Target, a Rap1a immunity protein domain-containing protein from Cohaesibacter (possibly a single domain of it): MLYAIALLFWLFHGEPSVAFEPKGFTGEKFLGACLSDDPLQQRACNDYFSAVIQSYKMGGGVVYVQTHARIEDEKERSRAIWEALQVCHGAAFNPKEAQSDVIKHLQQNPSMQRSSADLMIIVSLMEMFPCN

Starting design, an 84-residue minibinder: SDDELFDLSSEKIAEEFGPNAKKGVLLFMVLAVLNAKTEKERKSAEKNLRDFLKETGDEEIDDYAVEAYEVLEARKKKRKKKKS

Modelled complex:
Amino acid sequence: MLYAIALLFWLFHGEPSVAFEPKGFTGEKFLGACLSDDPLQQRACNDYFSAVIQSYKMGGGVVYVQTHARIEDEKERSRAIWEALQVCHGAAFNPKEAQSDVIKHLQQNPSMQRSSADLMIIVSLMEMFPCN
Amino acid sequence: SDDELFDLSSEKIAEEFGPNAKKGVLLFMVLAVLNAKTEKERKSAEKNLRDFLKETGDEEIDDYAVEAYEVLEARKKKRKKKKS
């Protein structure tokens, strides 16, 4: 969607930060792309999920290394970063399998579909791989 | 050690890894506040979160912070009731 018009831009950003319904890319839109038979939609689903996973892990990693002792093993460090994000996956963590499971989780939880897609991907992982 | 990651600012994170990496940093900071075990830890985590939001100065990131905090706080309350 084109938001190049300055007036529309100010209206879009000018409202106070009251707890609104998310206006952007929601879990419903993500799920729609992932369930489409269109190869372009399937690629968008895969690329979006991969980008969310990579970017959130990277951001979490930046904060993690400033507050925790260095973990030398890359695989163990990755697991520790995810655990700090409340995602306690096992040794068999596989992003492609996780993507499929997240899609199923969103399908089973319609209330999550109205929230921001990236947040709901991470929350789905938290619920699928709880740390308790 | 990942020394590059140690000193990355919010602006450098967005430049290197895209704007969604800021949301990963933010999510970590929100969880640190919500899961702090002592008042000292909570106050430190709140300061870090406040400083990050102030440095970023981005309304979209502020809105995401509100959403993340509300969602994760509600999730934490639900899990506590289930375990009690």

The site was a largely helical surface of the target. The binder's second helix lay against target Tyr56, Gly59, Gly60, Val63 and Leu85, and its fourth helix against Ser116, Leu119, Met120 and Met126. Below, mutated residues are always the binder's, and the partners they touch are the target's. Every structure, and every gain, loss or tie, was estimated by computation rather than measured.

## Candidate 1: position 21

Ala21 to Ser was predicted to leave binding about the same and was not kept. Alanine had grazed target Ser55 and Gly59. The new hydroxyl allowed a hydrogen bond to the Ser55 backbone, but that bond may only have repaid the cost of giving up water.

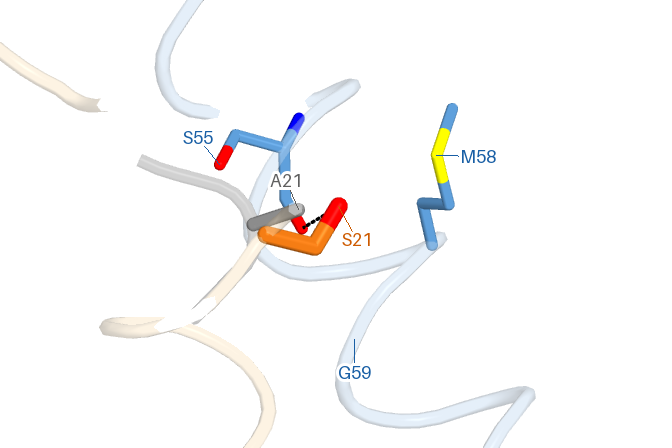
Ala21 to Ser near Ser55 and Gly59, with the old side chain gray, the new one orange and target residues blue. Here and below, any dashes link polar atoms that lie close in one sampled model; the discussion ignores those that don't recur across predictions.

## Candidate 2: position 5

Leu5 to Phe made no appreciable difference to the calculation. Neither side chain held a steady contact with the target, so the aromatic ring had no evident partner.

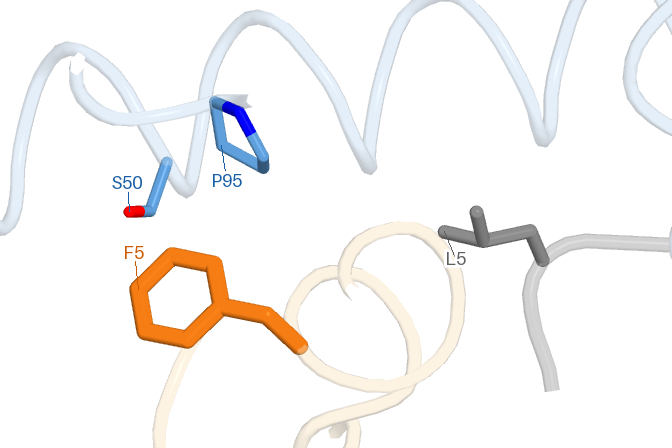
Leu5 to Phe, with target Ser50 and Pro95.

## Candidate 3: position 23

Lys23 to His was predicted to strengthen binding, giving a new best design so far. Histidine still packed on target Tyr56 but met Asp118 through a hydrogen bond instead of a salt bridge. A compact ring may have suited this spot better than a flexible chain. The binder also shifted, bringing its Leu27 onto Met126 and its Arg75 into a salt bridge with Glu127.

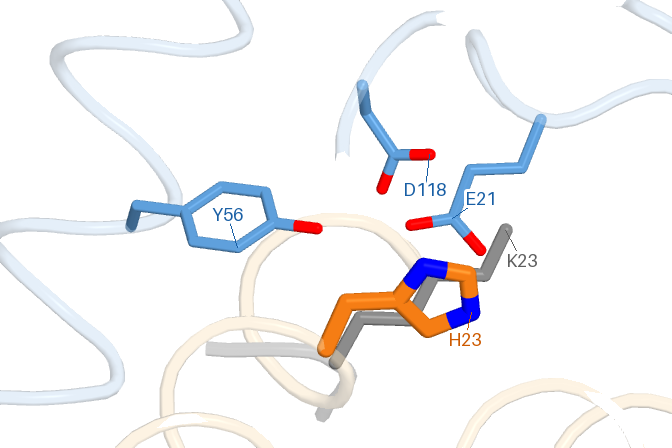
Lys23 to His beside target Tyr56 and Asp118.

## Candidate 4: position 3

Asp3 to Ser was neutral in the calculation. Neither residue steadily touched the target, which probably explained why removing the charge mattered little.

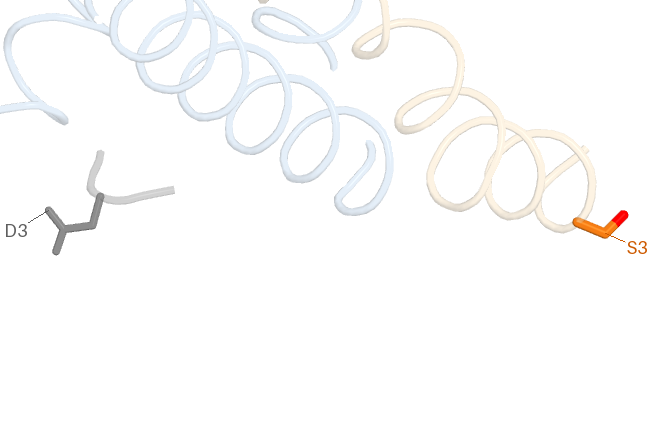
Asp3 to Ser, with no target residue close enough to draw.

## Candidate 5: positions 6 and 27

Phe6 to Asp with Leu27 to Glu was expected to hurt. Asp6 gained a salt bridge to target Arg70, while Glu27 kept leucine's contacts with Tyr56 and Leu85 but lost Ile122 and Met126. A charge on this greasy patch, or the loss of the binder's Phe6 ring, could have been responsible.

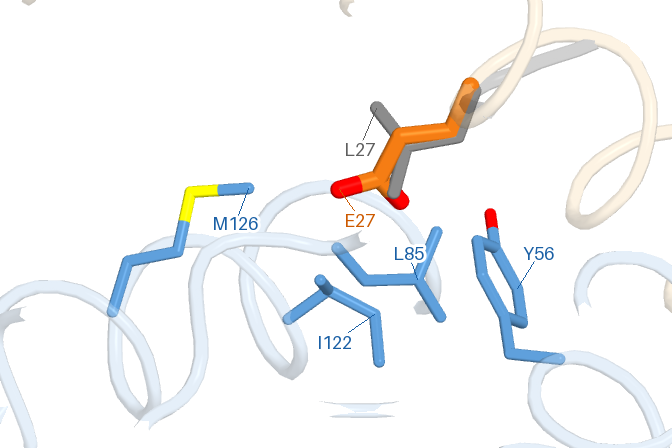
Leu27 to Glu among target Tyr56, Leu85, Ile122 and Met126.

## Candidate 6: position 3

With Asp3 to Glu, predicted binding scarcely moved, and His23 remained the only mutation carried forward. The longer acid still found no steady partner on the target.

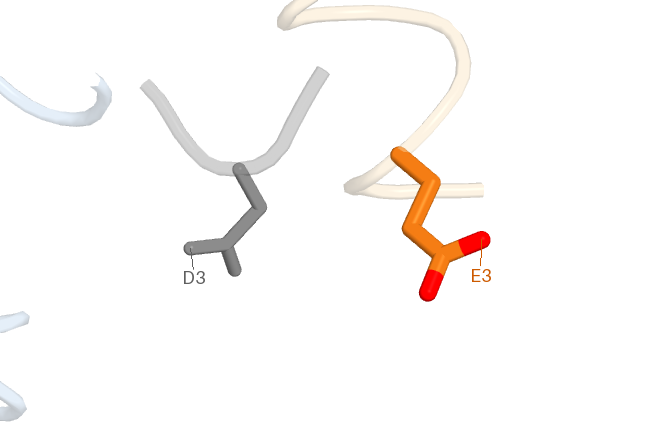
Asp3 to Glu, with no target residue near enough to show.

## Candidate 7: position 67

Glu67 to Asp was predicted to weaken binding. Glutamate had hydrogen-bonded to both the backbone and side chain of target Ser116 and packed on Leu119. Aspartate, with the same charge but one carbon fewer, only brushed them. Reach appeared to be what counted.

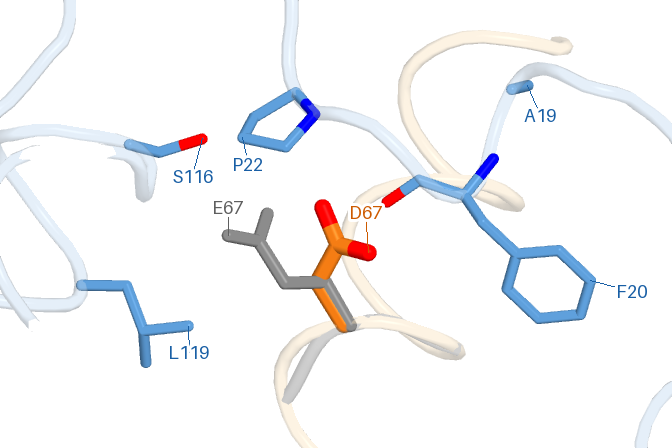
Glu67 to Asp near target Ser116 and Leu119.

## Candidate 8: position 28

Phe28 to Val was neither favored nor disfavored by the calculation and was set aside. Valine gave up the ring's contacts with target Tyr64 and Ala84 but still covered Gly60, Val63 and Leu85. A small hydrophobic group seemed sufficient there.

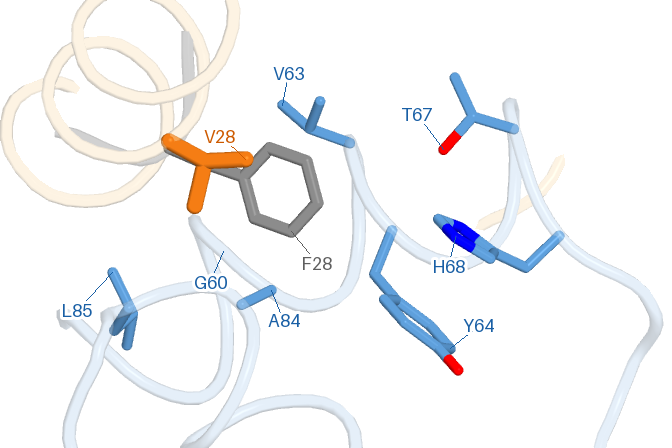
Phe28 to Val facing target Gly60, Val63, Tyr64, Ala84 and Leu85.

## Candidate 9: positions 6 and 31

The pair Phe6 to Val and Leu31 to Arg was predicted to bind far worse. Position 6 had no steady target contact before or after. Arg31 retained the packing on Leu85 and Gln86 and added a hydrogen bond to the Ala84 backbone, while binder Leu27 lost Leu85. These modest changes did not explain so large a drop, and neither mutation was tested alone.

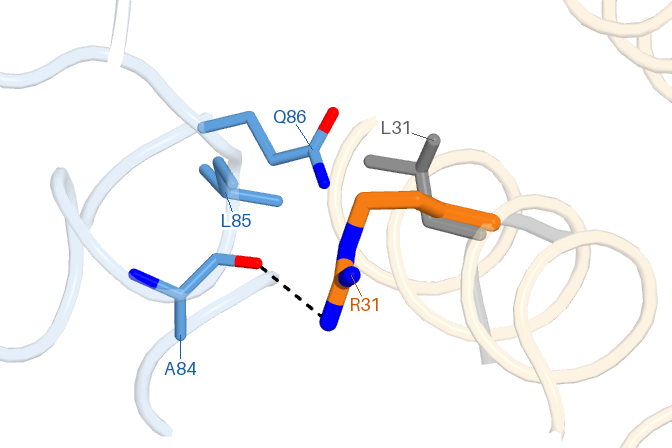
Leu31 to Arg beside target Ala84, Leu85 and Gln86.

## Candidate 10: position 27

Leu27 to Asp left predicted binding roughly level and was not adopted. Aspartate held on to target Tyr56 but lost Leu85, Ile122 and Met126. A new hydrogen bond from binder Asn20 to Asp118 may have compensated. Since an acid was tolerated here, charge at position 27 was not enough to explain candidate 5.

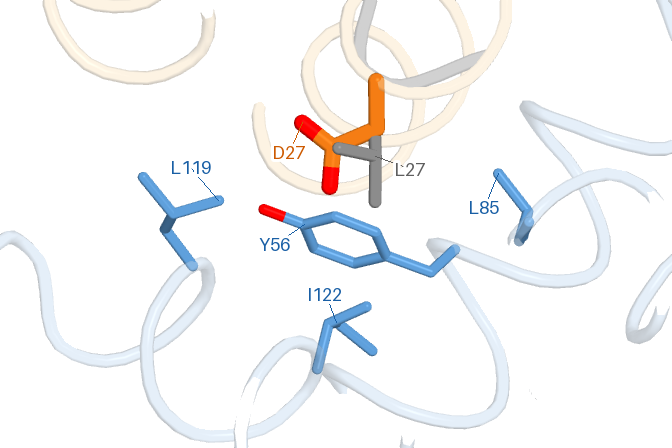
Leu27 to Asp among target Tyr56, Leu85, Leu119 and Ile122.

## Candidate 11: positions 5 and 75

The calculation disfavored Leu5 to Gly combined with Arg75 to Ile. Arginine had packed on target Met126, hydrogen-bonded to its backbone and formed a salt bridge with Glu127. Isoleucine packed only on Val123, although binder Arg79 took over the backbone bond. Losing the salt bridge was a plausible cause, but Gly5, though without a steady target contact, could also have loosened the first helix.

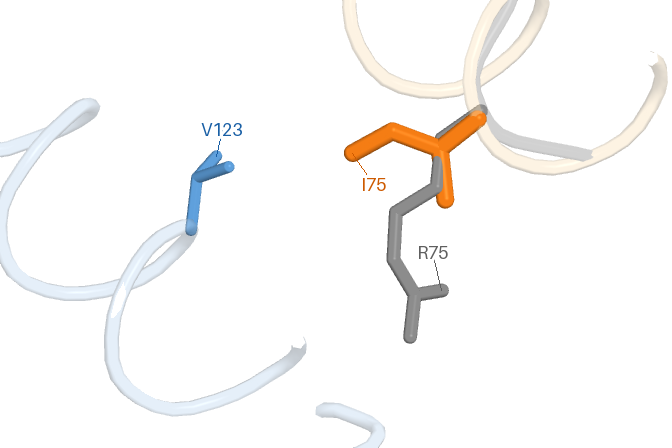
Arg75 to Ile beside target Val123.

## Candidate 12: positions 24 and 28

Gly24 to His together with Phe28 to Lys was expected to hurt greatly. Where glycine had made only glancing contacts, histidine packed on target Val52, Ser55, Tyr56 and Ile122 and formed hydrogen bonds to Ser55, Asp118 and the Tyr56 backbone. Yet Lys28 retained only Val63, binder His23 left Tyr56, and binder Val25 left Gly59 and Val63. Bulk at 24 may have pried the helix from its seat, or lysine may have suited the nonpolar patch poorly.

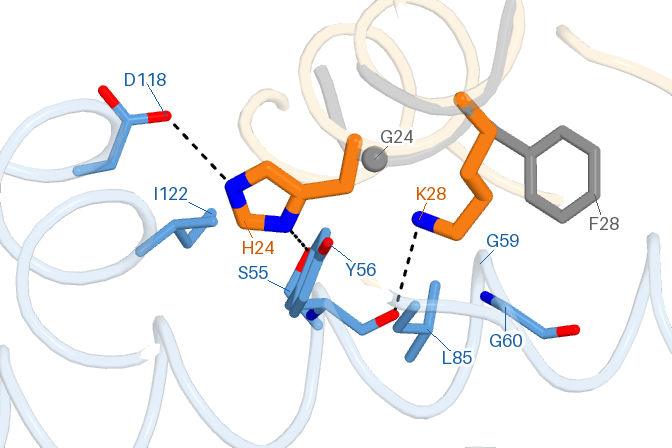
Gly24 to His and Phe28 to Lys, with target Ser55, Tyr56, Gly60, Leu85 and Asp118.

## Candidate 13: positions 64 and 79

Tyr64 to Phe with Arg79 to Gln had little predicted effect and was not retained. The binder's ring lost its hydrogen bond to target Tyr56 but stayed on Leu119, and position 79 lost faint contacts with Pro130 and Cys131. Both the hydroxyl and the arginine looked dispensable.

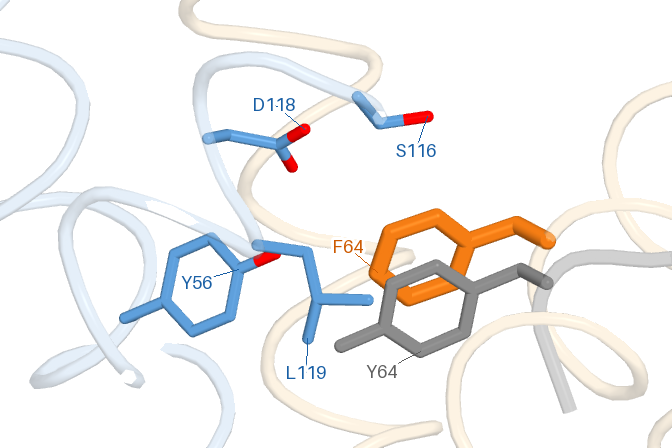
Tyr64 to Phe near target Tyr56 and Leu119.

## Candidate 14: positions 3 and 25

Asp3 to Phe plus Val25 to Ala was favored by the calculation, and both joined His23 in the best design so far. Phe3 just brushed target Met58, while Ala25 kept Gly59 and let go of Val63. A smaller side chain might have let the helix settle against the glycine, but the contacts gave no clear explanation, and neither mutation could be credited alone.

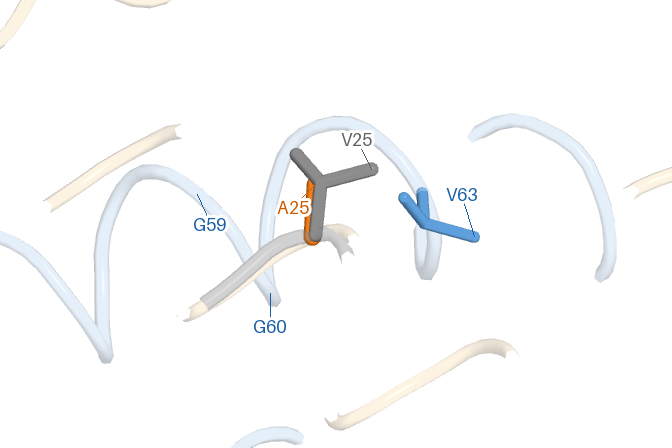
Val25 to Ala opposite target Gly59, Gly60 and Val63.

## Candidate 15: position 20

Asn20 to Leu was expected to help and was carried forward. Asparagine had hovered near target Tyr48, Val52, Ser55, Tyr56 and Asp118, whereas leucine packed on Ala51, Val52 and Asp118. Covering the nonpolar alanine and valine with a hydrocarbon side chain probably supplied the gain.

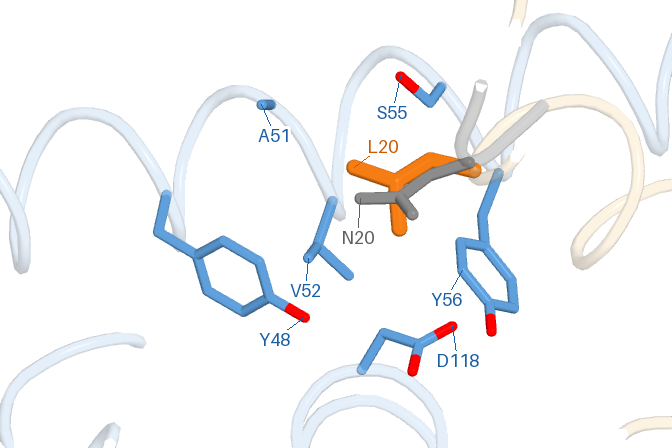
Asn20 to Leu near target Ala51, Val52 and Asp118.

## Candidate 16: position 27

After Leu27 to His, predicted binding was essentially unchanged, so leucine stayed. The ring preserved packing on target Tyr56, Leu85 and Ile122 and lost Met126, whose backbone gained a hydrogen bond from binder Arg75. The position again seemed tolerant despite its hydrophobic surroundings.

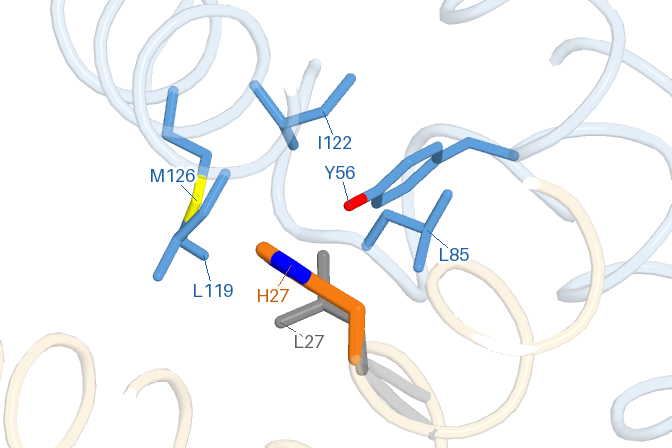
Leu27 to His among target Tyr56, Leu85, Ile122 and Met126.

## Candidate 17: positions 28 and 31

Phe28 to Val with Leu31 to Ser was predicted to bind better and became the best design so far. Val28 kept the ring's contacts except target Tyr64. Ser31 gave up Leu85 but hydrogen-bonded to Gln86. As the binder shifted, its Leu27 reached Leu119 and its Arg75 bonded to the Met126 backbone. Val28 alone had been neutral in an earlier design, which hinted at a role for serine or for the combination without isolating either.

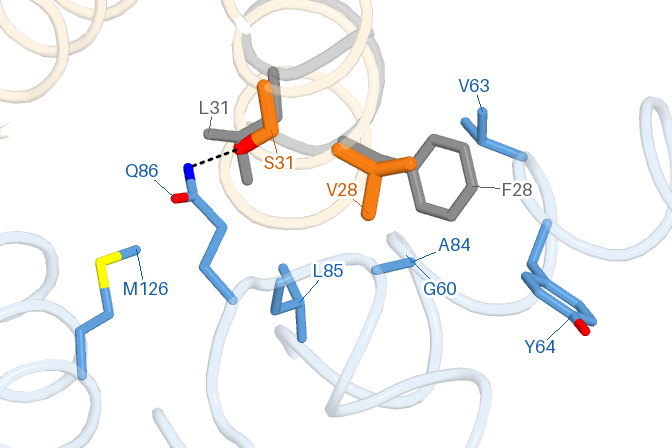
Phe28 to Val and Leu31 to Ser against target Gly60, Val63, Leu85 and Gln86.

## Candidate 18: positions 20 and 75

Leu20 to Trp with Arg75 to Val was strongly disfavored by the calculation. Tryptophan extended leucine's packing to target Tyr48, Ser55 and Tyr56. Valine lost arginine's hold on Met126 and Glu127, although binder Lys78 and Arg79 picked up the polar bonds. Binder Leu27 and Ala68 both came off Leu119. The large ring may have displaced the binder, or the arginine may have been hard to replace, as candidate 11 also suggested.

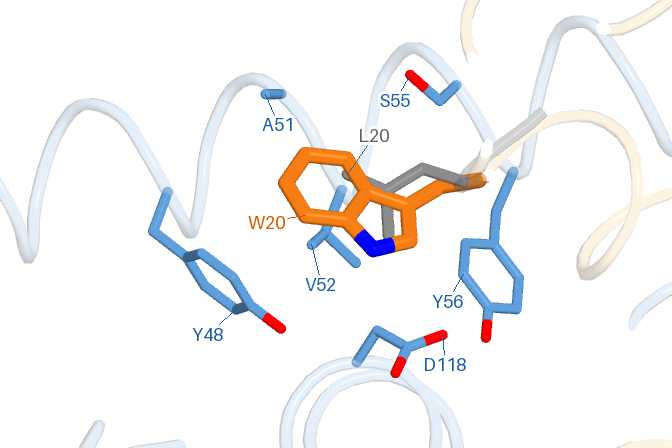
Leu20 to Trp beside target Tyr48, Ala51, Val52, Ser55, Tyr56 and Asp118.

## The resulting design

Candidate 17 was the best overall, carrying Phe3, Leu20, His23, Ala25, Val28 and Ser31. It was predicted to bind far better than the starting design, with a confidently modelled interface.

Final sequence: SDFELFDLSSEKIAEEFGPLAKHGALLVMVSAVLNAKTEKERKSAEKNLRDFLKETGDEEIDDYAVEAYEVLEARKKKRKKKKS

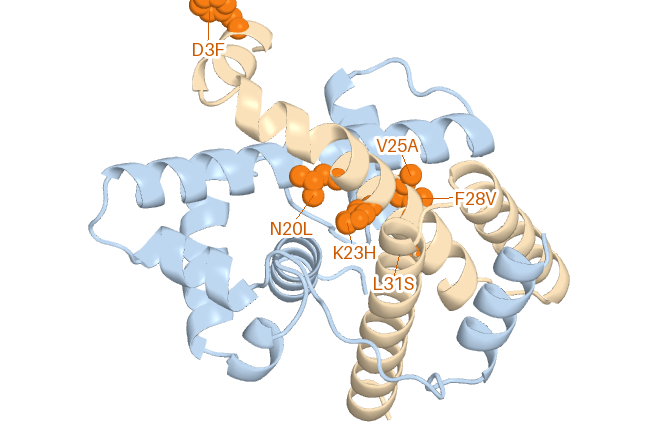
The final complex, with the target pale blue, the binder pale orange and side chains that differ from the start as orange spheres.

On the binder's second helix, the predictions favored leucine at 20 over target Ala51 and Val52, and histidine at 23 against Tyr56 and Asp118. Facing target Gly59, Gly60, Val63 and Leu85, they favored small residues: Gly24, Ala25 and Val28, the last accompanied by Ser31 bonding to Gln86. Binder Leu27 packed broadly but accepted substitution.

On the fourth helix, they favored glutamate at 67, long enough to reach target Ser116, and probably arginine at 75 for Met126 and Glu127. Between and around these, binder Tyr64, Ala68, Val71 and Leu72 covered the target's nonpolar Leu119, Met120 and Met126.

The clearest thing to avoid was shortening Glu67. Bulky rings at binder positions 20 or 24, positive charges at 28 or 31, and replacement of Phe6 or Arg75 were also suspect, though each was disfavored only as part of a pair. Added contacts tended not to pay in these predictions when they came with the loss of existing packing.